# Side-chain swaps in a nanobody against a DUF559 protein

The target was a DUF559 domain-containing protein from Hyphomicrobiales: MERFKARARSLRASQTNAEAKLWQALRNRRLARWKFRRQHPIDRYVVDFVTLDGKLTVEVDGATHSTSSELKRDEARTKVLEACGFLVVRVTNTDVYENLEGVLETIETSLRFE

The starting nanobody was: QWQLVESGGGLVQAGGSLRLSCTASGRSLSRFAVGWYRQTAGNEREWVAYIDPDGSTNYADSVKGRFTISRDNAKNTVYLQMNSLKPEDTAVYYCAALIFLKGGSNGTIVFQSWGQGTPVTVSS

Backbone model:
């Protein structure tokens, strides 16, 4: 039982470091005054980041999707979020660590201005 | 709600021309790169052309000089003008709205959304 808990904690910890780095740049309307929320529910999913006014989510994915079940789950998740009206931008942990400025510019240019 | 719709496909004789349209609804297409792809039965989709938000264009070697991609942001539409058509151009043509990661080395897609496809048949 403890081995499974430790493995799950390790995998989550590596993902949350990239998420934490991105959140520091998105929080407090720091990206072009857009209000981002983290770990926010949309339909049956919890998304890493979302701006409700901009109808855009940002998912920070790990580098690998090794099974066809994982690929099908990602496709289904995206379809549900798009049906709710959201664009789904996906970046990797490496993108956030090595190209944060590019990630932020990509998010900003993808947002709607009304 | 976001949607891409292709139109303009059909049957045309070799040497003829067609203009395909890709029209978006729900959001402005002006901030996306838009690509045209084509697919024949039993094969993977083949990239044909793209136009980025600043108007820069790129073409596959097989269509260079014959096809022209253009964008009309007022109509929320991207066009593919196909001239000098050959039987080998027969395929289902798809448009895709794409977002590339800024500052990356090239070609990293962080968003893609596809239309339903429009069939093109070029008879000899």
């Amino acid at each position: 039982m403890e081995r499974f808990k430790a493995r799950a904690r390790s995998l989550r910890a590596s993902q949350t470091n990239a998420e934490a780095k991105l959140w520091q740049a998105l929080r407090n309307r720091r990206l072009a005054r857009w209000k981002f929320r983290r770990q926010h529910p949309i339909d049956r999913y919890v998304v890493d980041f979302v701006t409700l006014d901009g109808k855009l989510t940002v998912e920070v994915d790990g580098a690998t999707h090794s099974t066809s079940s994982e690929l099908k789950r990602d496709e289904a998740r995206t379809k549900v979020l798009e049906a709710c009206g959201f664009l789904v931008v996906r970046v990797t942990n490496t993108d956030v660590y090595e190209n944060l400025e590019g990630v932020l510019e990509t998010i900003e240019t993808s947002l709607r201005f009304e | 709600q976001w949607q891409l719709v292709e139109s303009g496909g059909g049957l045309v004789q070799a040497g003829g021309s067609l203009r395909l349209s890709c029209t978006a609804s729900g959001r402005s297409l002006s901030r996306f790169a838009v690509g045209w792809y084509r697919q024949t039965a039993g094969n993977e989709r083949e990239w044909v052309a793209y136009i980025d938000p600043d108007g820069s264009t790129n073409y596959a070697d097989s269509v260079k000089g014959r096809f022209t991609i253009s964008r009309d942001n007022a109509k929320n539409t991207v066009y593919l003008q196909m001239n000098s058509l050959k039987p080998e151009d027969t395929a289902v043509y798809y448009c895709a709205a794409l977002i590339f990661l800024k500052g990356g080395s090239n070609g990293t897609i962080v968003f893609q959304s596809w239309g339903q496809g429009t069939p093109v048949t070029v008879s000899s």

The modelled site combined a target strand, L87 to V91, with a neighboring helical surface that included V103, T106 and T109. The nanobody approached it through two binding loops, CDR1 and CDR3. Residues are numbered sequentially along each chain, without an antibody numbering scheme.

All structures and outcomes here came from computation, and none was measured. Each trial made one swap in the best design so far, the incumbent, and was judged against it.

## Trial 1: G to T at position 103

The binder's G103, in CDR3, only grazed target N99. With threonine, predicted binding was sharply reduced, and the swap was dropped. The variant had no reliable pose. Glycine allows backbone angles that a branched residue resists, so the loop may have needed that freedom.

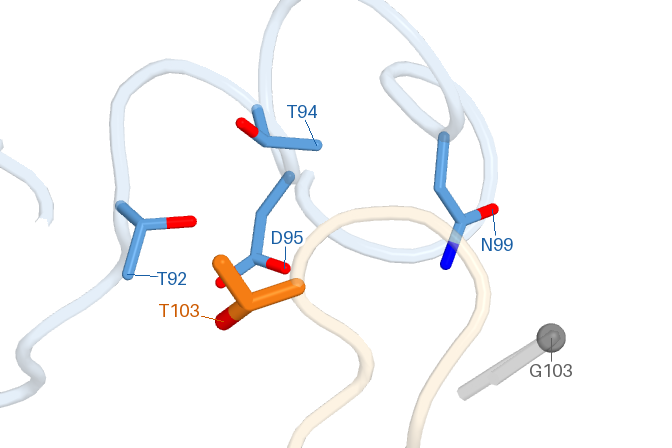
G to T at position 103, overlaid on the earlier pose, with the old residue in gray, the new in orange, and target T92, T94, D95 and N99 in blue. Here and below, any dashes link polar atoms that lie close in one sampled model; a bond that most other predictions lack is treated as absent in the text.

## Trial 2: I to H at position 99

In CDR3, I99 lightly touched the target helix at T106 and S110. Predicted affinity was lower with histidine, so isoleucine stayed. The model could not place the variant with confidence. A polar ring may have fitted this space less well than an aliphatic side chain.

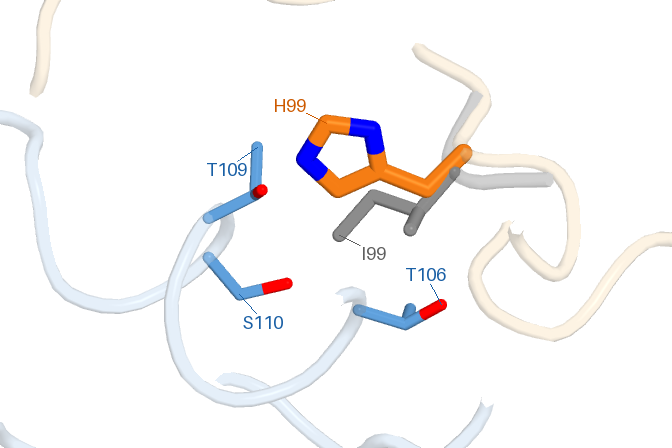
I to H at position 99, with target T106, T109 and S110.

## Trial 3: K to S at position 102

The binder's K102 hydrogen-bonded through its backbone to target N99 and T106, and lay against G102, E105 and T106. The predicted effect of serine was strongly negative, and the incumbent stood. No dependable pose emerged. Serine probably could not replace the packing supplied by lysine's long hydrocarbon stem.

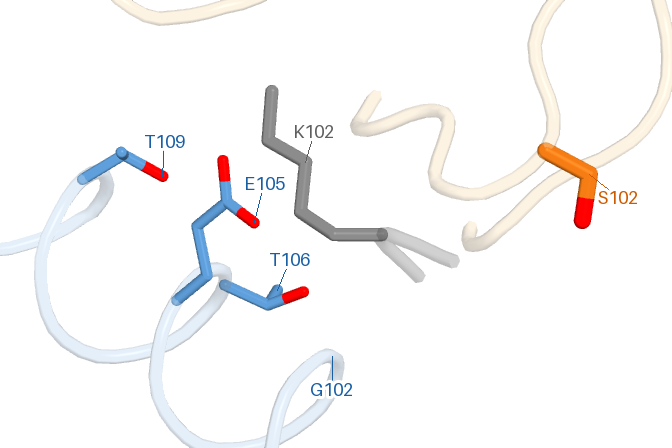
K to S at position 102, overlaid on the earlier pose, with target G102, E105, T106 and T109.

## Trial 4: R to S at position 27

In CDR1, R27 hydrogen-bonded to the backbone of target G54 and K55 and rested against K55, L87 and R112. Serine improved predicted binding, and this variant became the incumbent. S27 made no lasting target contact, and the binder shifted its pose. The contacts did not explain the gain, though the shift may have contributed.

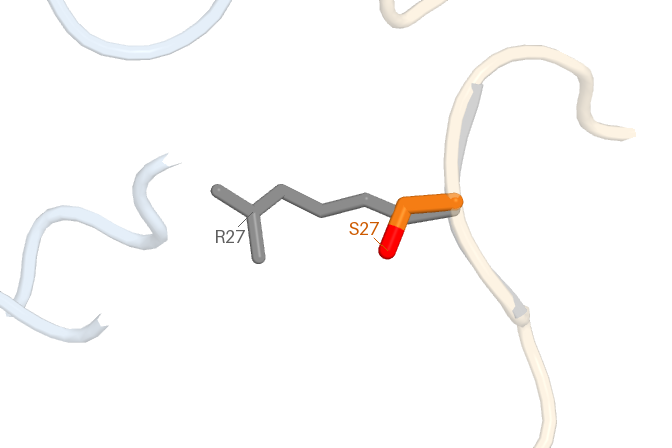
R to S at position 27, with the old binder overlaid on the new pose and no target residue near enough to draw.

## Trial 5: F to M at position 111

The ring of F111, in CDR3, sat against target L87. Predicted affinity was higher with methionine, which was carried forward.

M111 lay farther along the target strand, on V88 and V89. The binder's framework residue W2 gained a backbone-to-backbone hydrogen bond with target E82 and packing against L87. Binder S113 also bonded to E82, while binder V110 lost its packing on target R90. Replacing a rigid ring with a flexible chain may have let neighboring residues settle onto the target.

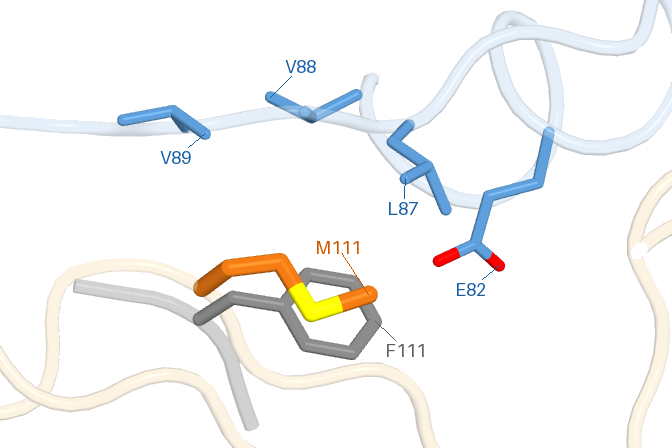
F to M at position 111, with target E82, L87, V88 and V89.

## Trial 6: L to H at position 101

CDR3's L101 nestled against target D95 and V103. By the model, the histidine variant was far less likely to bind, and it was set aside. Its pose was uncertain. A polar ring was probably a poor substitute for leucine against the nonpolar valine.

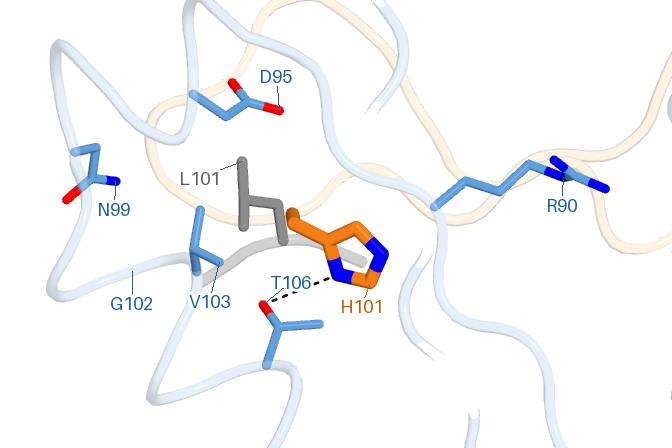
L to H at position 101, with nearby target residues including D95, N99, V103 and T106.

## Trial 7: G to S at position 103

This swap put a small side chain on binder G103, which brushed target N99. Predicted binding was greatly reduced, so glycine remained. As with threonine, there was no reliable pose. Serine is unbranched, which suggested that even a modest side chain disturbed the loop's shape or fit.

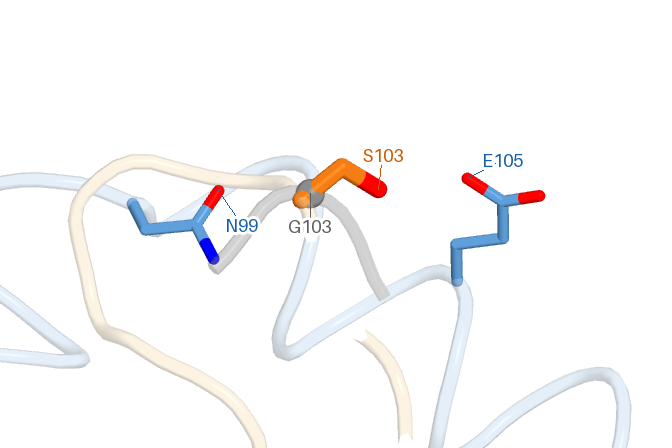
G to S at position 103, overlaid on the earlier pose, with target N99 and E105.

## Trial 8: V to T at position 110

In CDR3, V110 packed against target V89 and V91 and paired its backbone with that of R90. Predicted affinity was much lower with threonine, and valine was kept.

The backbone bond survived, but packing on both target valines disappeared, although binder K102 gained contact with target G102. Threonine has nearly valine's shape, with a hydroxyl replacing one methyl, so polarity on a hydrophobic patch was the likely cost.

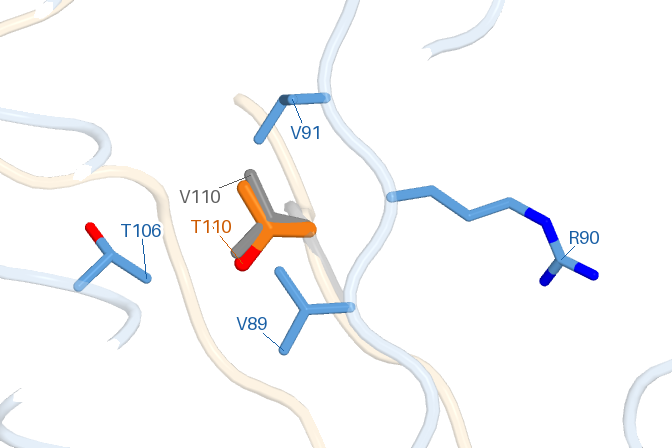
V to T at position 110, with target V89, R90, V91 and T106.

## Trial 9: I to Y at position 99

Tyrosine replaced binder I99, which skimmed target T106 and S110. The predicted effect was strongly negative, leaving the incumbent in place.

Y99 packed against target T106 and hydrogen-bonded to T109, and binder R45 gained a salt bridge with target E75. However, binder K102 lost its packing on target T109. Together with the histidine result, this suggested that a ring here disturbed the loop's fit against the helix, even when it added contacts.

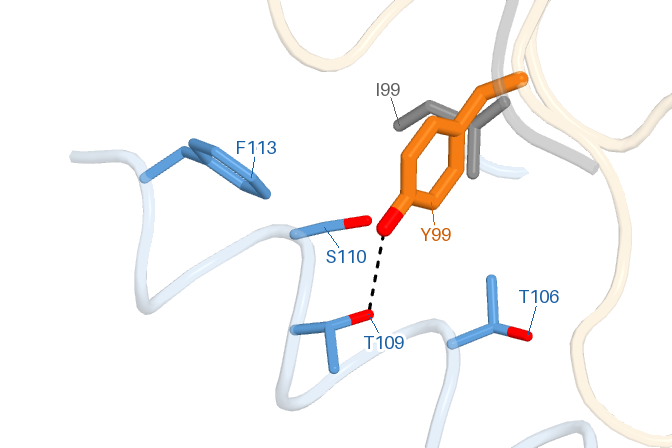
I to Y at position 99, with target T106, T109, S110 and F113.

## Trial 10: S to R at position 27

The incumbent's S27 made only glancing contact with target E114. Restoring arginine improved predicted binding and gave a new incumbent.

R27 hydrogen-bonded to the backbone of target K55 and G85 and lay against K55 and L87, while binder R31 lost a bond to the backbone of target S110. The opposite swap had been favored when the binder carried F111. With M111, the pose may have offered arginine a better seat, illustrating how one residue's value can depend on another.

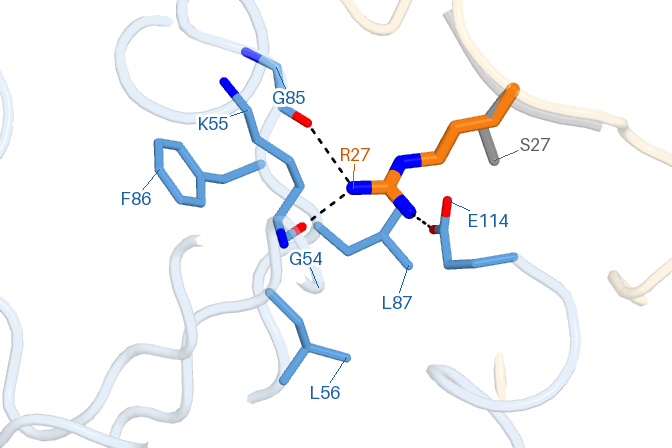
S to R at position 27, with nearby target residues including K55, G85, L87 and E114.

## Trial 11: M to G at position 111

This swap removed the side chain of binder M111, which rested on target V88 and V89. Predicted binding was essentially unchanged, and methionine stayed.

G111 scarcely reached target V88, while binder I99 gained packing on target L87. Methionine's own contacts thus seemed dispensable, and its advantage over phenylalanine may have come mostly from removing the ring.

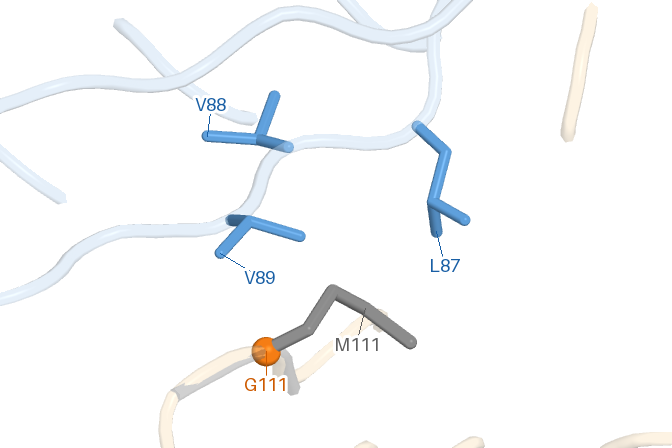
M to G at position 111, with target L87, V88 and V89.

## Trial 12: Q to N at position 112

CDR3's Q112 was in faint contact with target T78 and E82. Predicted affinity was far lower with asparagine, and the swap was discarded. The model found no convincing pose. The sparse contacts did not explain why shortening the side chain by one methylene mattered so much.

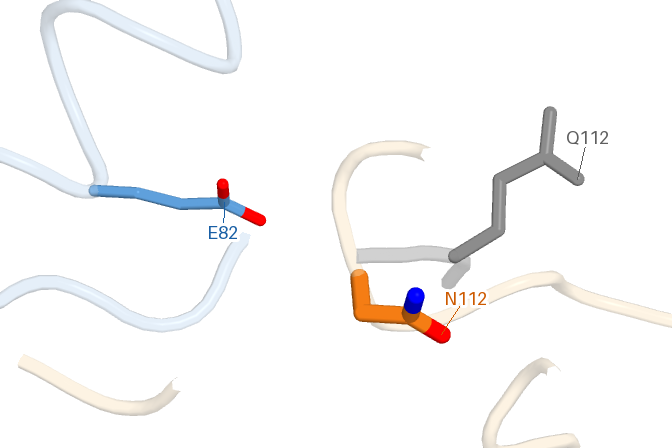
Q to N at position 112, with target E82.

## Trial 13: V to Y at position 110

The incumbent's V110 covered target V89, R90 and V91 and shared a backbone hydrogen bond with R90. Tyrosine made the design much less likely to bind, by the model, so valine remained.

Y110 kept the backbone bond but lost the packing, and binder W114 lost its backbone bond to target K79. The ring was probably too bulky. With the threonine result, this pointed to a need for a side chain both compact and nonpolar.

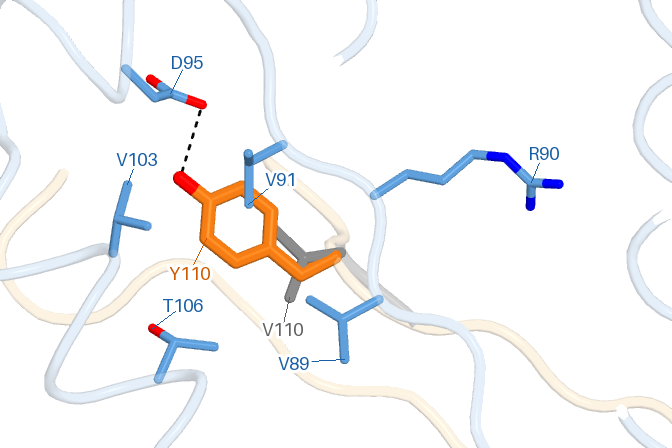
V to Y at position 110, with target V89, R90, V91, D95, V103 and T106.

## Trial 14: G to S at position 104

Like its neighbor at 103, binder G104 just reached target N99. The predicted effect of serine was about neutral, and the incumbent was retained. S104 made the same light contact. The loop apparently had room for a small side chain here, so its adjacent glycines were not equivalent.

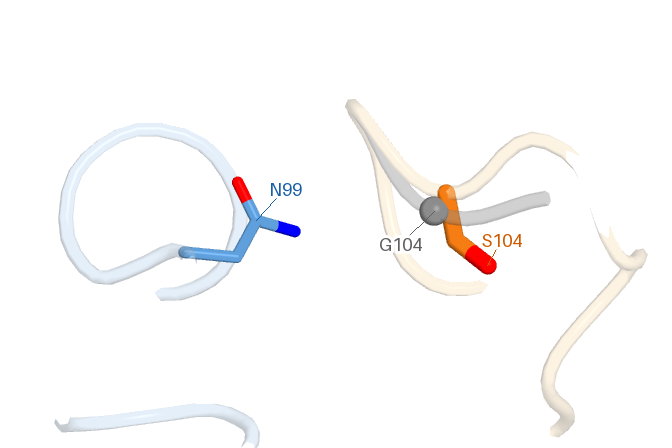
G to S at position 104, with target N99.

## Trial 15: K to P at position 102

The incumbent's K102 bonded through its backbone to target N99 and T106 and leaned on E105. Proline reduced predicted binding and was not kept.

P102 held the bond to target N99 and packed against G102 and E105, and binder L101 also gained contact with target G102. The bond to T106 was lost, plausibly because proline has no backbone NH to donate. Its nonpolar ring may explain why it cost less than serine had.

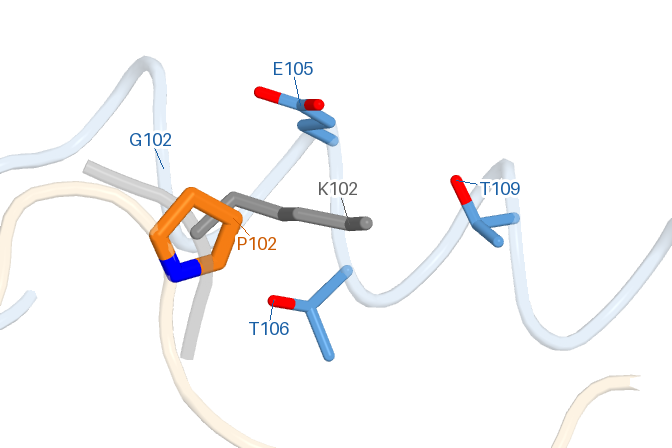
K to P at position 102, with target G102, E105, T106 and T109.

## Trial 16: R to Q at position 27

Binder R27 bonded to the backbone of target K55 and G85 while packing against K55 and L87. Predicted affinity was lower with glutamine, so arginine stayed.

Q27 kept only the contact with target L87, although binder R31 regained its bond to the backbone of target S110. In this pose, glutamine, like serine, probably lacked the reach to make arginine's hydrogen bonds.

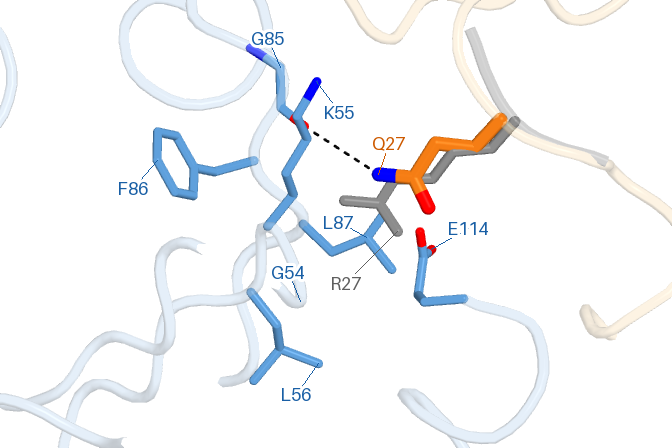
R to Q at position 27, with nearby target residues including K55, G85 and L87.

## Trial 17: S to E at position 113

At the end of CDR3, S113 hydrogen-bonded to target E82. Glutamate had a large negative predicted effect, and the incumbent held.

E113 formed a salt bridge with target K79 but sat close to the like charge of E82. Binder W2 lost its bond to target E82 and its packing on L87, and binder R27 stopped packing on target K55. New contacts from binder R31 to target S110 and binder M111 to target L87 did not compensate. Charge repulsion probably loosened this side of the interface.

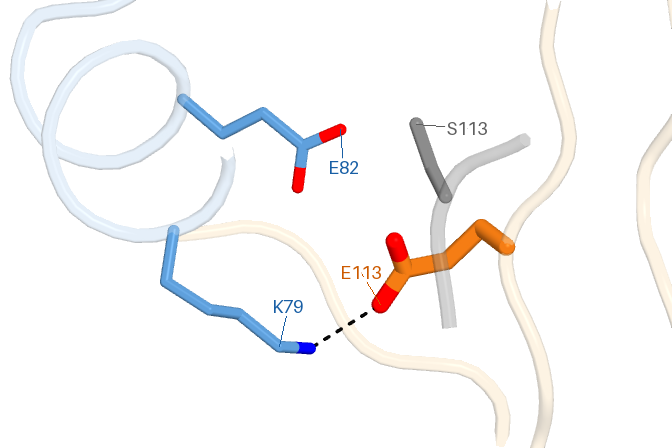
S to E at position 113, with target K79 and E82.

## The final design

The best design overall was the incumbent from trial 10: QWQLVESGGGLVQAGGSLRLSCTASGRSLSRFAVGWYRQTAGNEREWVAYIDPDGSTNYADSVKGRFTISRDNAKNTVYLQMNSLKPEDTAVYYCAALIFLKGGSNGTIVMQSWGQGTPVTVSS

Its predicted affinity was far higher than that of the start. Because position 27 had returned to arginine, the only net swap was F to M at position 111. The interface was modelled with confidence and included binder R31, which packed on target F113, bonded to its backbone and formed a salt bridge with target E114.

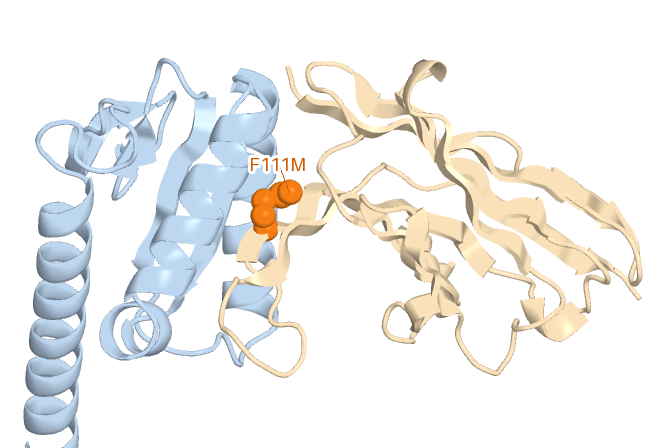
The final complex, with the target in pale blue, the binder in pale orange, and the side chain from F to M at position 111 as orange spheres.

## What this target wants from a binder

The predictions favored a CDR3 that paired with the target's backbone at R90 and placed a compact, nonpolar valine at binder position 110, over target V89 and V91. At binder position 111, methionine was preferred to phenylalanine, and glycine served about as well as methionine.

Against the helical surface, the model favored hydrophobic leucine at binder position 101 and lysine at 102, with its long stem and free backbone NH. Once M111 was present, arginine at binder position 27 reached the target's backbone at K55 and G85. Small, neutral S113 on the binder suited target E82, while framework W2 and W114 added backbone bonds nearby.

In the binder, the predictions argued against rings at 99, histidine at 101, serine or proline at 102, polarity or bulk at 110, and negative charge at 113. They also favored keeping G103 and Q112, which hardly touched the target yet tolerated none of the replacements tried.